# Nanobody substitutions against a ricin B lectin domain-containing protein

The target is a ricin B lectin domain-containing protein from Actinosynnema sp. ALI-1.44, possibly a single domain of it.

Target sequence: MADDREVVENGVRGLCLDNSNEKVGDTKQIRVQVWGCHGNDNQRWDLDRDTGEIKQGDLCLDGFSKREGGDVVLWPCNGKEHQKWWRDGKRFRNGANHELCLDADARADVGNGTRVQLYWCRGDDHANQLWFVHDLD

Starting nanobody (VHH), numbered sequentially along the chain: QVQLQESGGGLVQPGGSLRLSCIASGRTLSGYTIGWFRQVPGKERTFVSGIFWNSGSTYYVNSVKGRFTISRDRAKNTVYLQMNSLKPEDTAVYYCAAQDLLSTPQYWGQGTQVTVSS

Predicted structure:
Amino acid sequence: MADDREVVENGVRGLCLDNSNEKVGDTKQIRVQVWGCHGNDNQRWDLDRDTGEIKQGDLCLDGFSKREGGDVVLWPCNGKEHQKWWRDGKRFRNGANHELCLDADARADVGNGTRVQLYWCRGDDHANQLWFVHDLD
Amino acid sequence: QVQLQESGGGLVQPGGSLRLSCIASGRTLSGYTIGWFRQVPGKERTFVSGIFWNSGSTYYVNSVKGRFTISRDRAKNTVYLQMNSLKPEDTAVYYCAAQDLLSTPQYWGQGTQVTVSS
Repeated sequence: MADDREVVENGVRGLCLDNSNEKVGDTKQIRVQVWGCHGNDNQRWDLDRDTGEIKQGDLCLDGFSKREGGDVVLWPCNGKEHQKWWRDGKRFRNGANHELCLDADARADVGNGTRVQLYWCRGDDHANQLWFVHDLD
Repeated sequence: QVQLQESGGGLVQPGGSLRLSCIASGRTLSGYTIGWFRQVPGKERTFVSGIFWNSGSTYYVNSVKGRFTISRDRAKNTVYLQMNSLKPEDTAVYYCAAQDLLSTPQYWGQGTQVTVSS
């Protein structure tokens, strides 16, 4: 069967949502970043159209901090609102606070290893908060 | 393509109620999220409430929790927003919007005016 998982490309283009496989500091949270698109397993996501969860296996994309500037991480799926994402045009709004969007941190040039965070949702002229979902068959 | 038509807006006194409807045509809403947004002149459109069509899961912004209820009627391909205990700050044009989680295009209705005033 074809792979049903998706690649999630950032609006800066050529950079994809990426499971770094690295812990955040001394926590058990896994750092999420953008990285050059390559389509390997750590850049392939299960986007659940029924729940709004964005998953890799049993891990969910998680905006647990619920505040602007807070990390977005991978954490075991727990059904909470901060692990659910609403598609709004090219943006993903966090379920715990719909004014916060999935955001590649643009304080410096956005590139390989740029952290993914929650930040106040902007318009279509803020490429770092825009995301394109692709099949890689 | 999804085509959306809102209805049910109007003028109501504070504390009153209105029920908005959003009728979808052109295709079924399987796999879609449907949301209500509102816009006050001179300000950006803001999210109010949403529903995942397949699961029926619902979401609300804090300012409307306990006062507004979103629901769907699968047979009529329709989403409703029941608005109770209305306040002057709920005055806005209300839009319904539909979008597939996997897709960029977002489909919008024309809007319906809700005015809460003595």

All structures and binding effects described here are computed, and none has been measured.

## 1. Positions 31 and 103

With arginine in place of both Gly31 (CDR1) and Ser103 (CDR3), the nanobody is a better predicted binder and becomes the reference. Arg31 packs against target Arg49, which glycine only grazed, and binder Phe52 also reaches Arg49. Position 103 loses its backbone hydrogen bond to target Arg87. Added packing may help, but both arginines bring positive charge near Arg49, so the contacts explain the gain only partly.

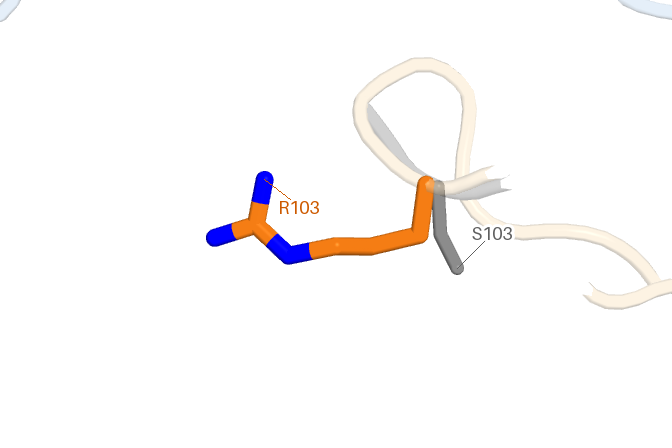
Arginine in place of Ser103, with the old side chain gray and the new one orange; target residues, blue in other close-ups, are too distant to be drawn. Here and below, any dashes link polar atoms that lie close in one sampled model; a bond that most other predictions lack is treated as absent in the text.

## 2. Position 102

Proline in place of Leu102 in CDR3 sharply decreases predicted affinity. Leucine rests against target Glu6, Leu47, Arg49 and Val133, whereas the variant has no reliable placement. Proline is shorter and constrains the backbone, which may not suit the loop with its present neighbors.

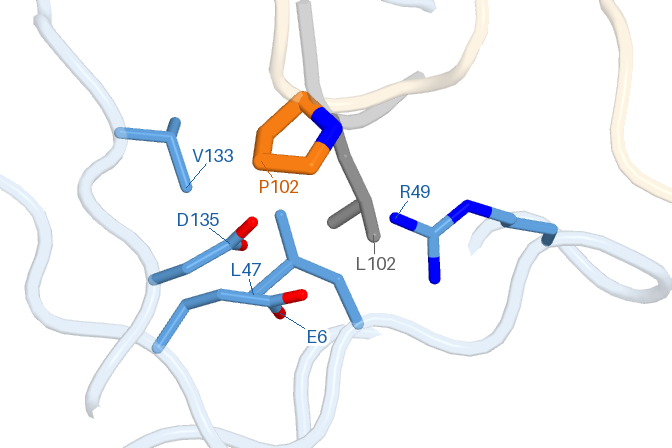
Proline in place of Leu102, with target Glu6, Leu47, Arg49 and Val133.

## 3. Positions 102 and 106

Valine in place of Leu102, with tyrosine in place of Gln106 in CDR3, underperforms badly in silico, and its binding mode is uncertain. Valine has less reach toward target Leu47 and Val133, while tyrosine may not reproduce the glutamine's hydrogen bond to target Asp88. Either could be responsible.

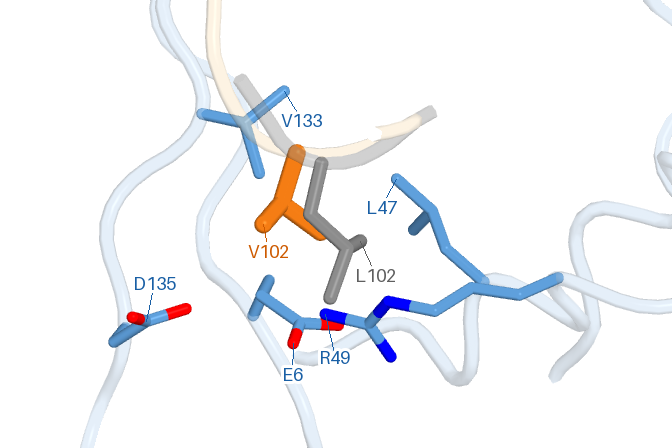
Valine in place of Leu102, with target Glu6, Leu47, Arg49 and Val133.

## 4. Positions 100 and 106

For asparagine in place of Asp100 and threonine in place of Gln106, both in CDR3, the predicted effect is strongly negative. No dependable complex emerges. Neutral asparagine cannot keep the salt bridge to target Arg49, and threonine may be too short to reach target Asp88.

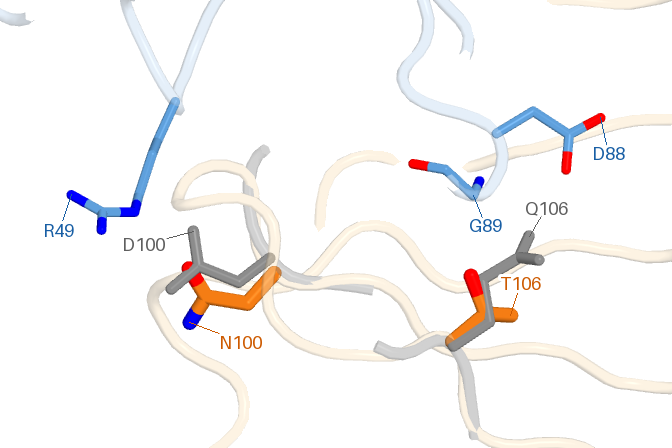
Threonine in place of Gln106 and asparagine in place of Asp100, overlaid on the reference pose, with target Arg49, Asp88 and Gly89.

## 5. Positions 33 and 55

The variant with methionine in place of Thr33 (CDR1) and histidine in place of Ser55 (CDR2) is far inferior by the score. In the reference, Thr33 packs on target Trp86 and Ser55 hydrogen-bonds to the backbone of target Asp50. The larger replacements may crowd these sites, although the new pose is too uncertain to show it.

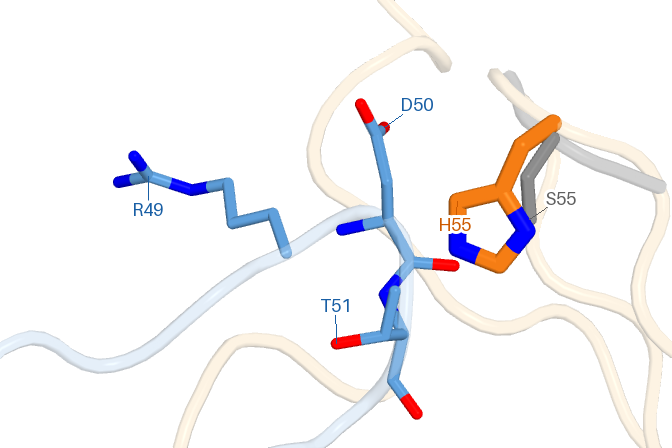
Histidine in place of Ser55, overlaid on the reference pose, with target Arg49, Asp50 and Thr51.

## 6. Positions 31, 55, 102 and 104

Lysine in place of Arg31, arginine in place of Ser55, tyrosine in place of Leu102 and glutamine in place of Thr104 give a much poorer predicted binder that cannot be placed confidently. The original residues contact target Arg49, Asp50, Leu47 and Lys90, respectively. Added bulk at 55, 102 and 104 is a plausible cause, but no substitution is isolated.

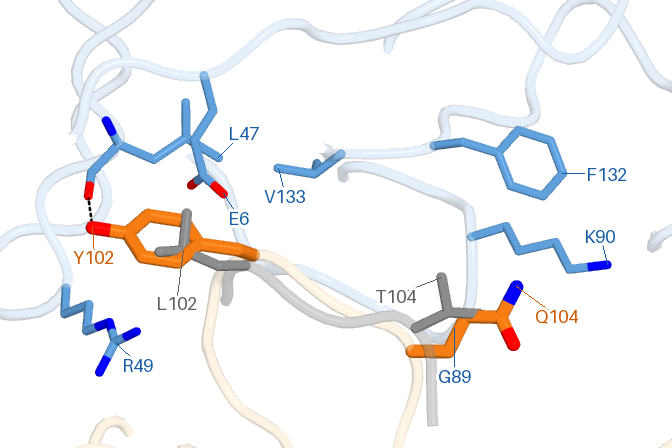
Tyrosine in place of Leu102 and glutamine in place of Thr104, with target Leu47, Arg49, Lys90, Phe132 and Val133.

## 7. Position 101

Predicted affinity increases with tryptophan in place of Leu101 in CDR3, and this variant becomes the reference. Leucine packs on target Leu47, Asp48 and Arg49, with a backbone hydrogen bond to Arg87. Tryptophan keeps these contacts, extends its packing to Gly52, Trp85, Arg87 and Phe92, and hydrogen-bonds to the Trp85 backbone. The indole probably fills the site more completely while offering a donor that leucine's side chain lacks. Elsewhere, binder Thr104 gains target Phe132, and binder Tyr59 leaves target Lys84.

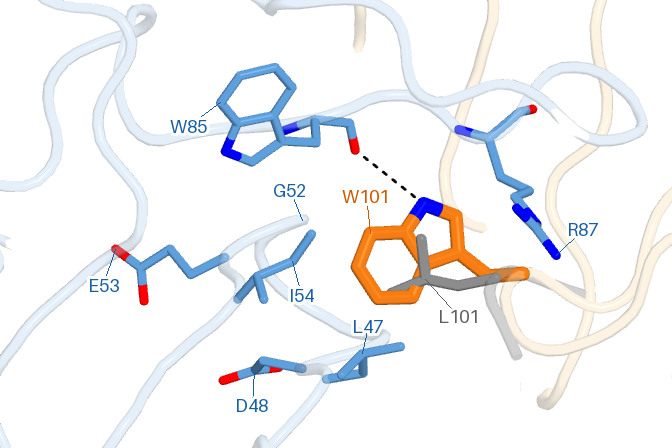
Tryptophan in place of Leu101, with target Leu47, Asp48, Gly52, Ile54, Trp85 and Arg87.

## 8. Positions 34 and 52

Tryptophan in place of Ile34 (CDR1) and methionine in place of Phe52 (CDR2) underperform in silico. Position 34 only brushes target Trp86 with either residue. Phe52 packs on target Arg49, Gly52 and Trp86, which methionine merely skims, and binder Trp101 loses target Asp48. The flat ring seems to suit this surface better than a flexible chain, though Trp34 could also disturb the nanobody's fold.

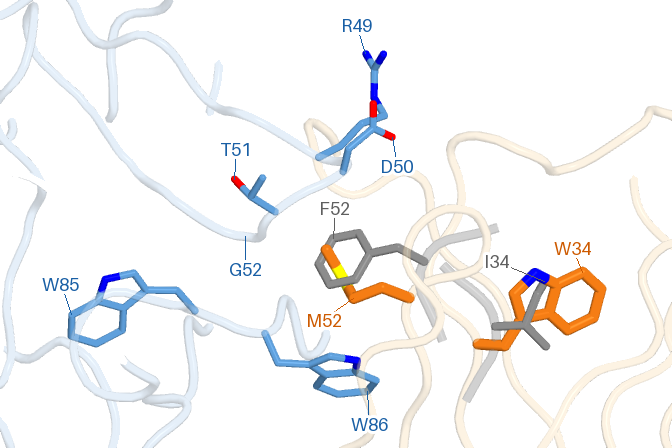
Methionine in place of Phe52 and tryptophan in place of Ile34, with target Arg49, Thr51, Gly52 and Trp86.

## 9. Positions 50, 52, 54 and 59

This CDR2 variant has lysine in place of Gly50, alanine in place of Phe52, proline in place of Asn54 and aspartate in place of Tyr59. Predicted affinity decreases steeply, and the docking is unresolved. It removes aromatic rings that pack on target Trp86 and the amide that hydrogen-bonds to target Asp50, while adding bulk at 50. These costs cannot be separated.

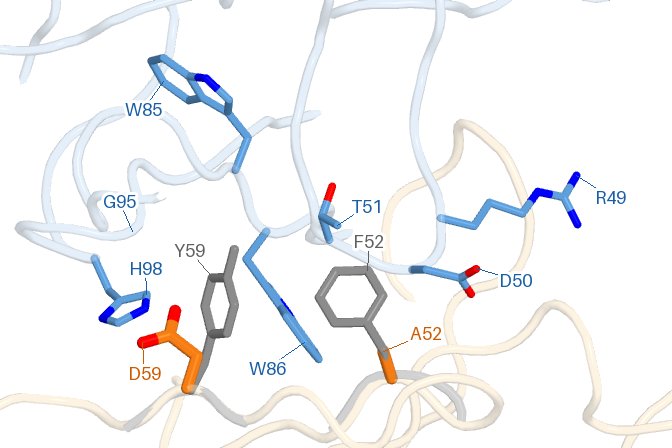
Aspartate in place of Tyr59 and alanine in place of Phe52, overlaid on the reference pose, with target Arg49, Trp85, Trp86 and His98.

## 10. Positions 55 and 57

Aspartate in place of Ser55 and isoleucine in place of Ser57 have a large negative predicted effect and leave the pose in doubt. Both CDR2 serines hydrogen-bond to the backbone of target Asp50. Isoleucine has no hydroxyl to do so, and aspartate may be repelled by the nearby acid.

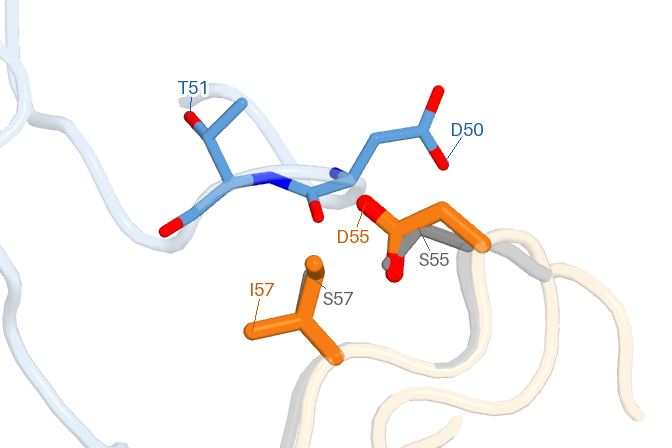
Aspartate in place of Ser55 and isoleucine in place of Ser57, overlaid on the reference pose, with target Asp50 and Thr51.

## 11. Position 102

Proline in place of Leu102, now beside Trp101, is inferior by the score. Leucine packs on target Leu47 and Arg49; proline packs on Leu47, Phe92 and Val133 and takes over the backbone hydrogen bond to Arg87 from Trp101. Binder Arg103 gains a salt bridge to target Glu6, while binder Thr104 loses target Phe132. This mixed exchange does not clearly explain the decline, but its milder size compared with variant 2 suggests that neighboring residues matter.

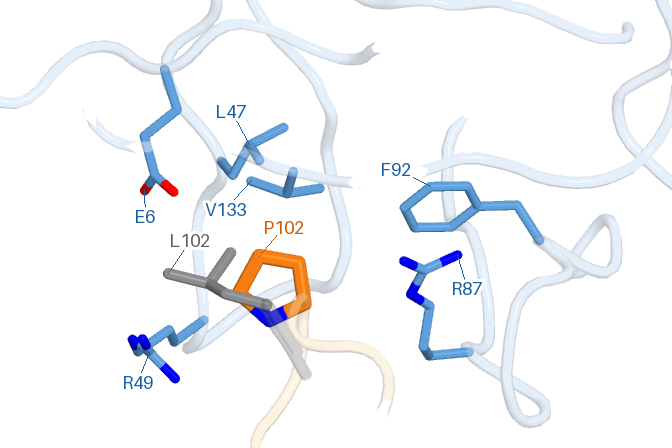
Proline in place of Leu102, with target Leu47, Arg49, Arg87, Phe92 and Val133.

## 12. Positions 55, 59, 102 and 105

Glycine in place of Ser55, asparagine in place of Tyr59, proline in place of Leu102 and lysine in place of Pro105 together outperform the reference in silico, and all are carried forward.

Asn59 gives up tyrosine's hydrogen bond to the target Trp85 backbone but forms others to Glu81, His98 and the Gly95 backbone, while still packing on Trp86. Its amide, both donor and acceptor, appears to suit this polar patch. Gly55 loses the serine's bond to target Asp50, and neither residue at 105 makes lasting target contact.

Pro102 keeps target Leu47 and Arg49, adds Val133, and bonds through its backbone to Arg87. Binder Arg103 also bonds to Arg87 and pairs with target Glu6, while binder Arg31, Phe37 and Phe47 lose some packing. Since Pro102 alone is unfavorable, the predicted gain depends on at least one accompanying substitution.

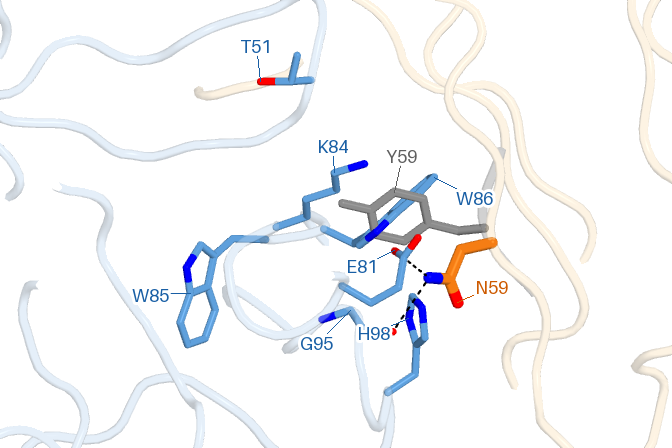
Asparagine in place of Tyr59, with target Glu81, Trp85, Trp86, Gly95 and His98.

## 13. Position 103

With glycine in place of Arg103, the predicted effect is positive, and the variant becomes the reference. Salt bridges to target Glu6 and Asp135 and packing on Val133 disappear, but the backbone hydrogen bond to Arg87 remains. Removing positive charge near target Arg49, or freeing the backbone after Pro102, may outweigh those losses. The gain in variant 1 therefore need not have come from Arg103.

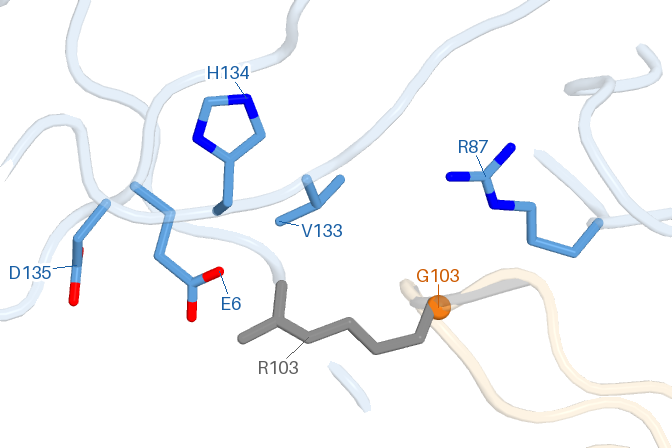
Glycine in place of Arg103, with target Glu6, Arg87, Val133 and Asp135.

## 14. Positions 51, 58, 59 and 106

Tyrosine in place of Ile51, asparagine in place of Thr58, and glutamate in place of both Asn59 and Gln106 yield a far poorer predicted binder with no well-defined complex. Ile51 and Thr58 have only marginal target contact. Asn59 and Gln106 hydrogen-bond to target Glu81 and Asp88, respectively, so the glutamates may turn attraction into repulsion.

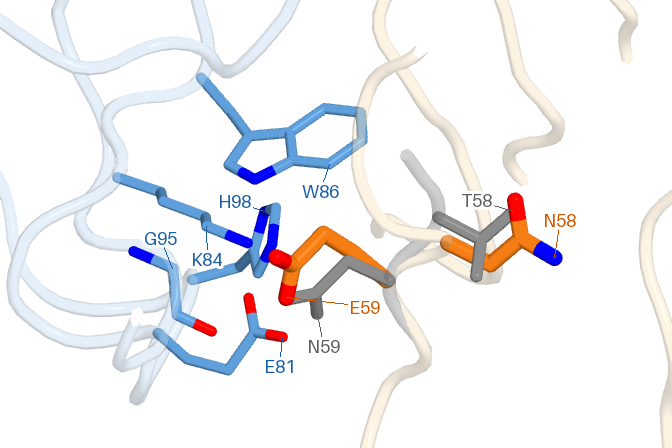
Glutamate in place of Asn59 and asparagine in place of Thr58, overlaid on the reference pose, with target Glu81, Trp86, Gly95 and His98.

## 15. Positions 31, 33, 52 and 55

Glutamine in place of Arg31, lysine in place of Thr33, tryptophan in place of Phe52 and alanine in place of Gly55 are markedly inferior by the score, with an uncertain pose. Arg31 packs on target Arg49, Gly55 lightly touches target Asp50, and Thr33 and Phe52 both lean on target Trp86. Enlarging that last pair may overfill the site, though the cause is not isolated.

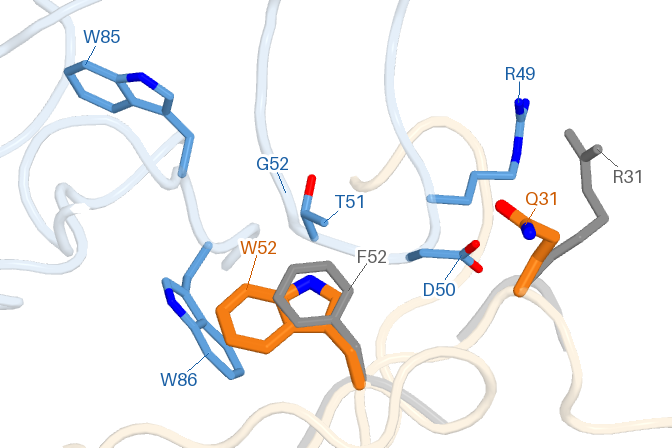
Tryptophan in place of Phe52 and glutamine in place of Arg31, overlaid on the reference pose, with target Arg49, Asp50, Gly52 and Trp86.

## Final design and target preferences

Variant 13 is the best overall, a far better predicted binder than the start, with a confidently modelled interface. It carries Arg31, Gly55, Asn59, Trp101, Pro102, Gly103 and Lys105.

Final sequence: QVQLQESGGGLVQPGGSLRLSCIASGRTLSRYTIGWFRQVPGKERTFVSGIFWNGGSTNYVNSVKGRFTISRDRAKNTVYLQMNSLKPEDTAVYYCAAQDWPGTKQYWGQGTQVTVSS

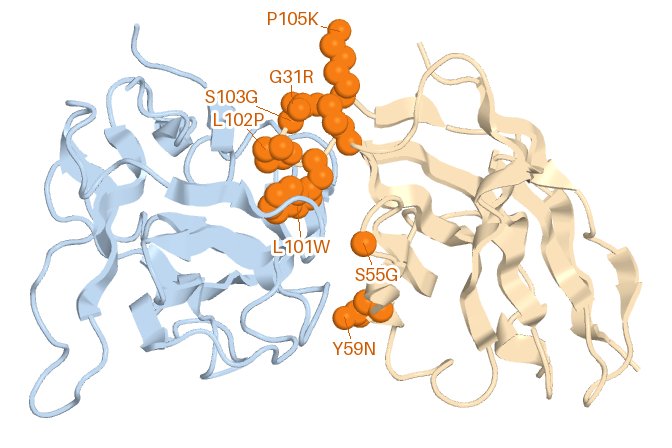
The final complex, with the target pale blue, the binder pale orange and side chains that differ from the start as orange spheres.

The predictions favor a CDR3 anchored by tryptophan at 101, against target Leu47, Trp85, Arg87 and Phe92. They favor glycine over arginine at 103, with the backbones of 102 and 103 bonding to target Arg87, and they support proline at 102 only with accompanying changes. Asp100 near target Arg49, Thr104 against Lys90 and Phe132, and Gln106 bonded to Asp88 all persist.

In CDR1 and CDR2, the preferred arrangement has Arg31 against target Arg49, compact Thr33 and aromatic Phe52 against Trp86, Asn54 bonded to Asp50, glycine or serine at 55, and a neutral amide at 59 facing Glu81 and His98.

The predictions disfavor variants with larger residues at 33 or 55, replacements of Phe52, or acidic residues at 55, 59 or 106, which face target acids. These cautions come from combined substitutions, so they are less firmly assigned than the preferences at 101 and 103.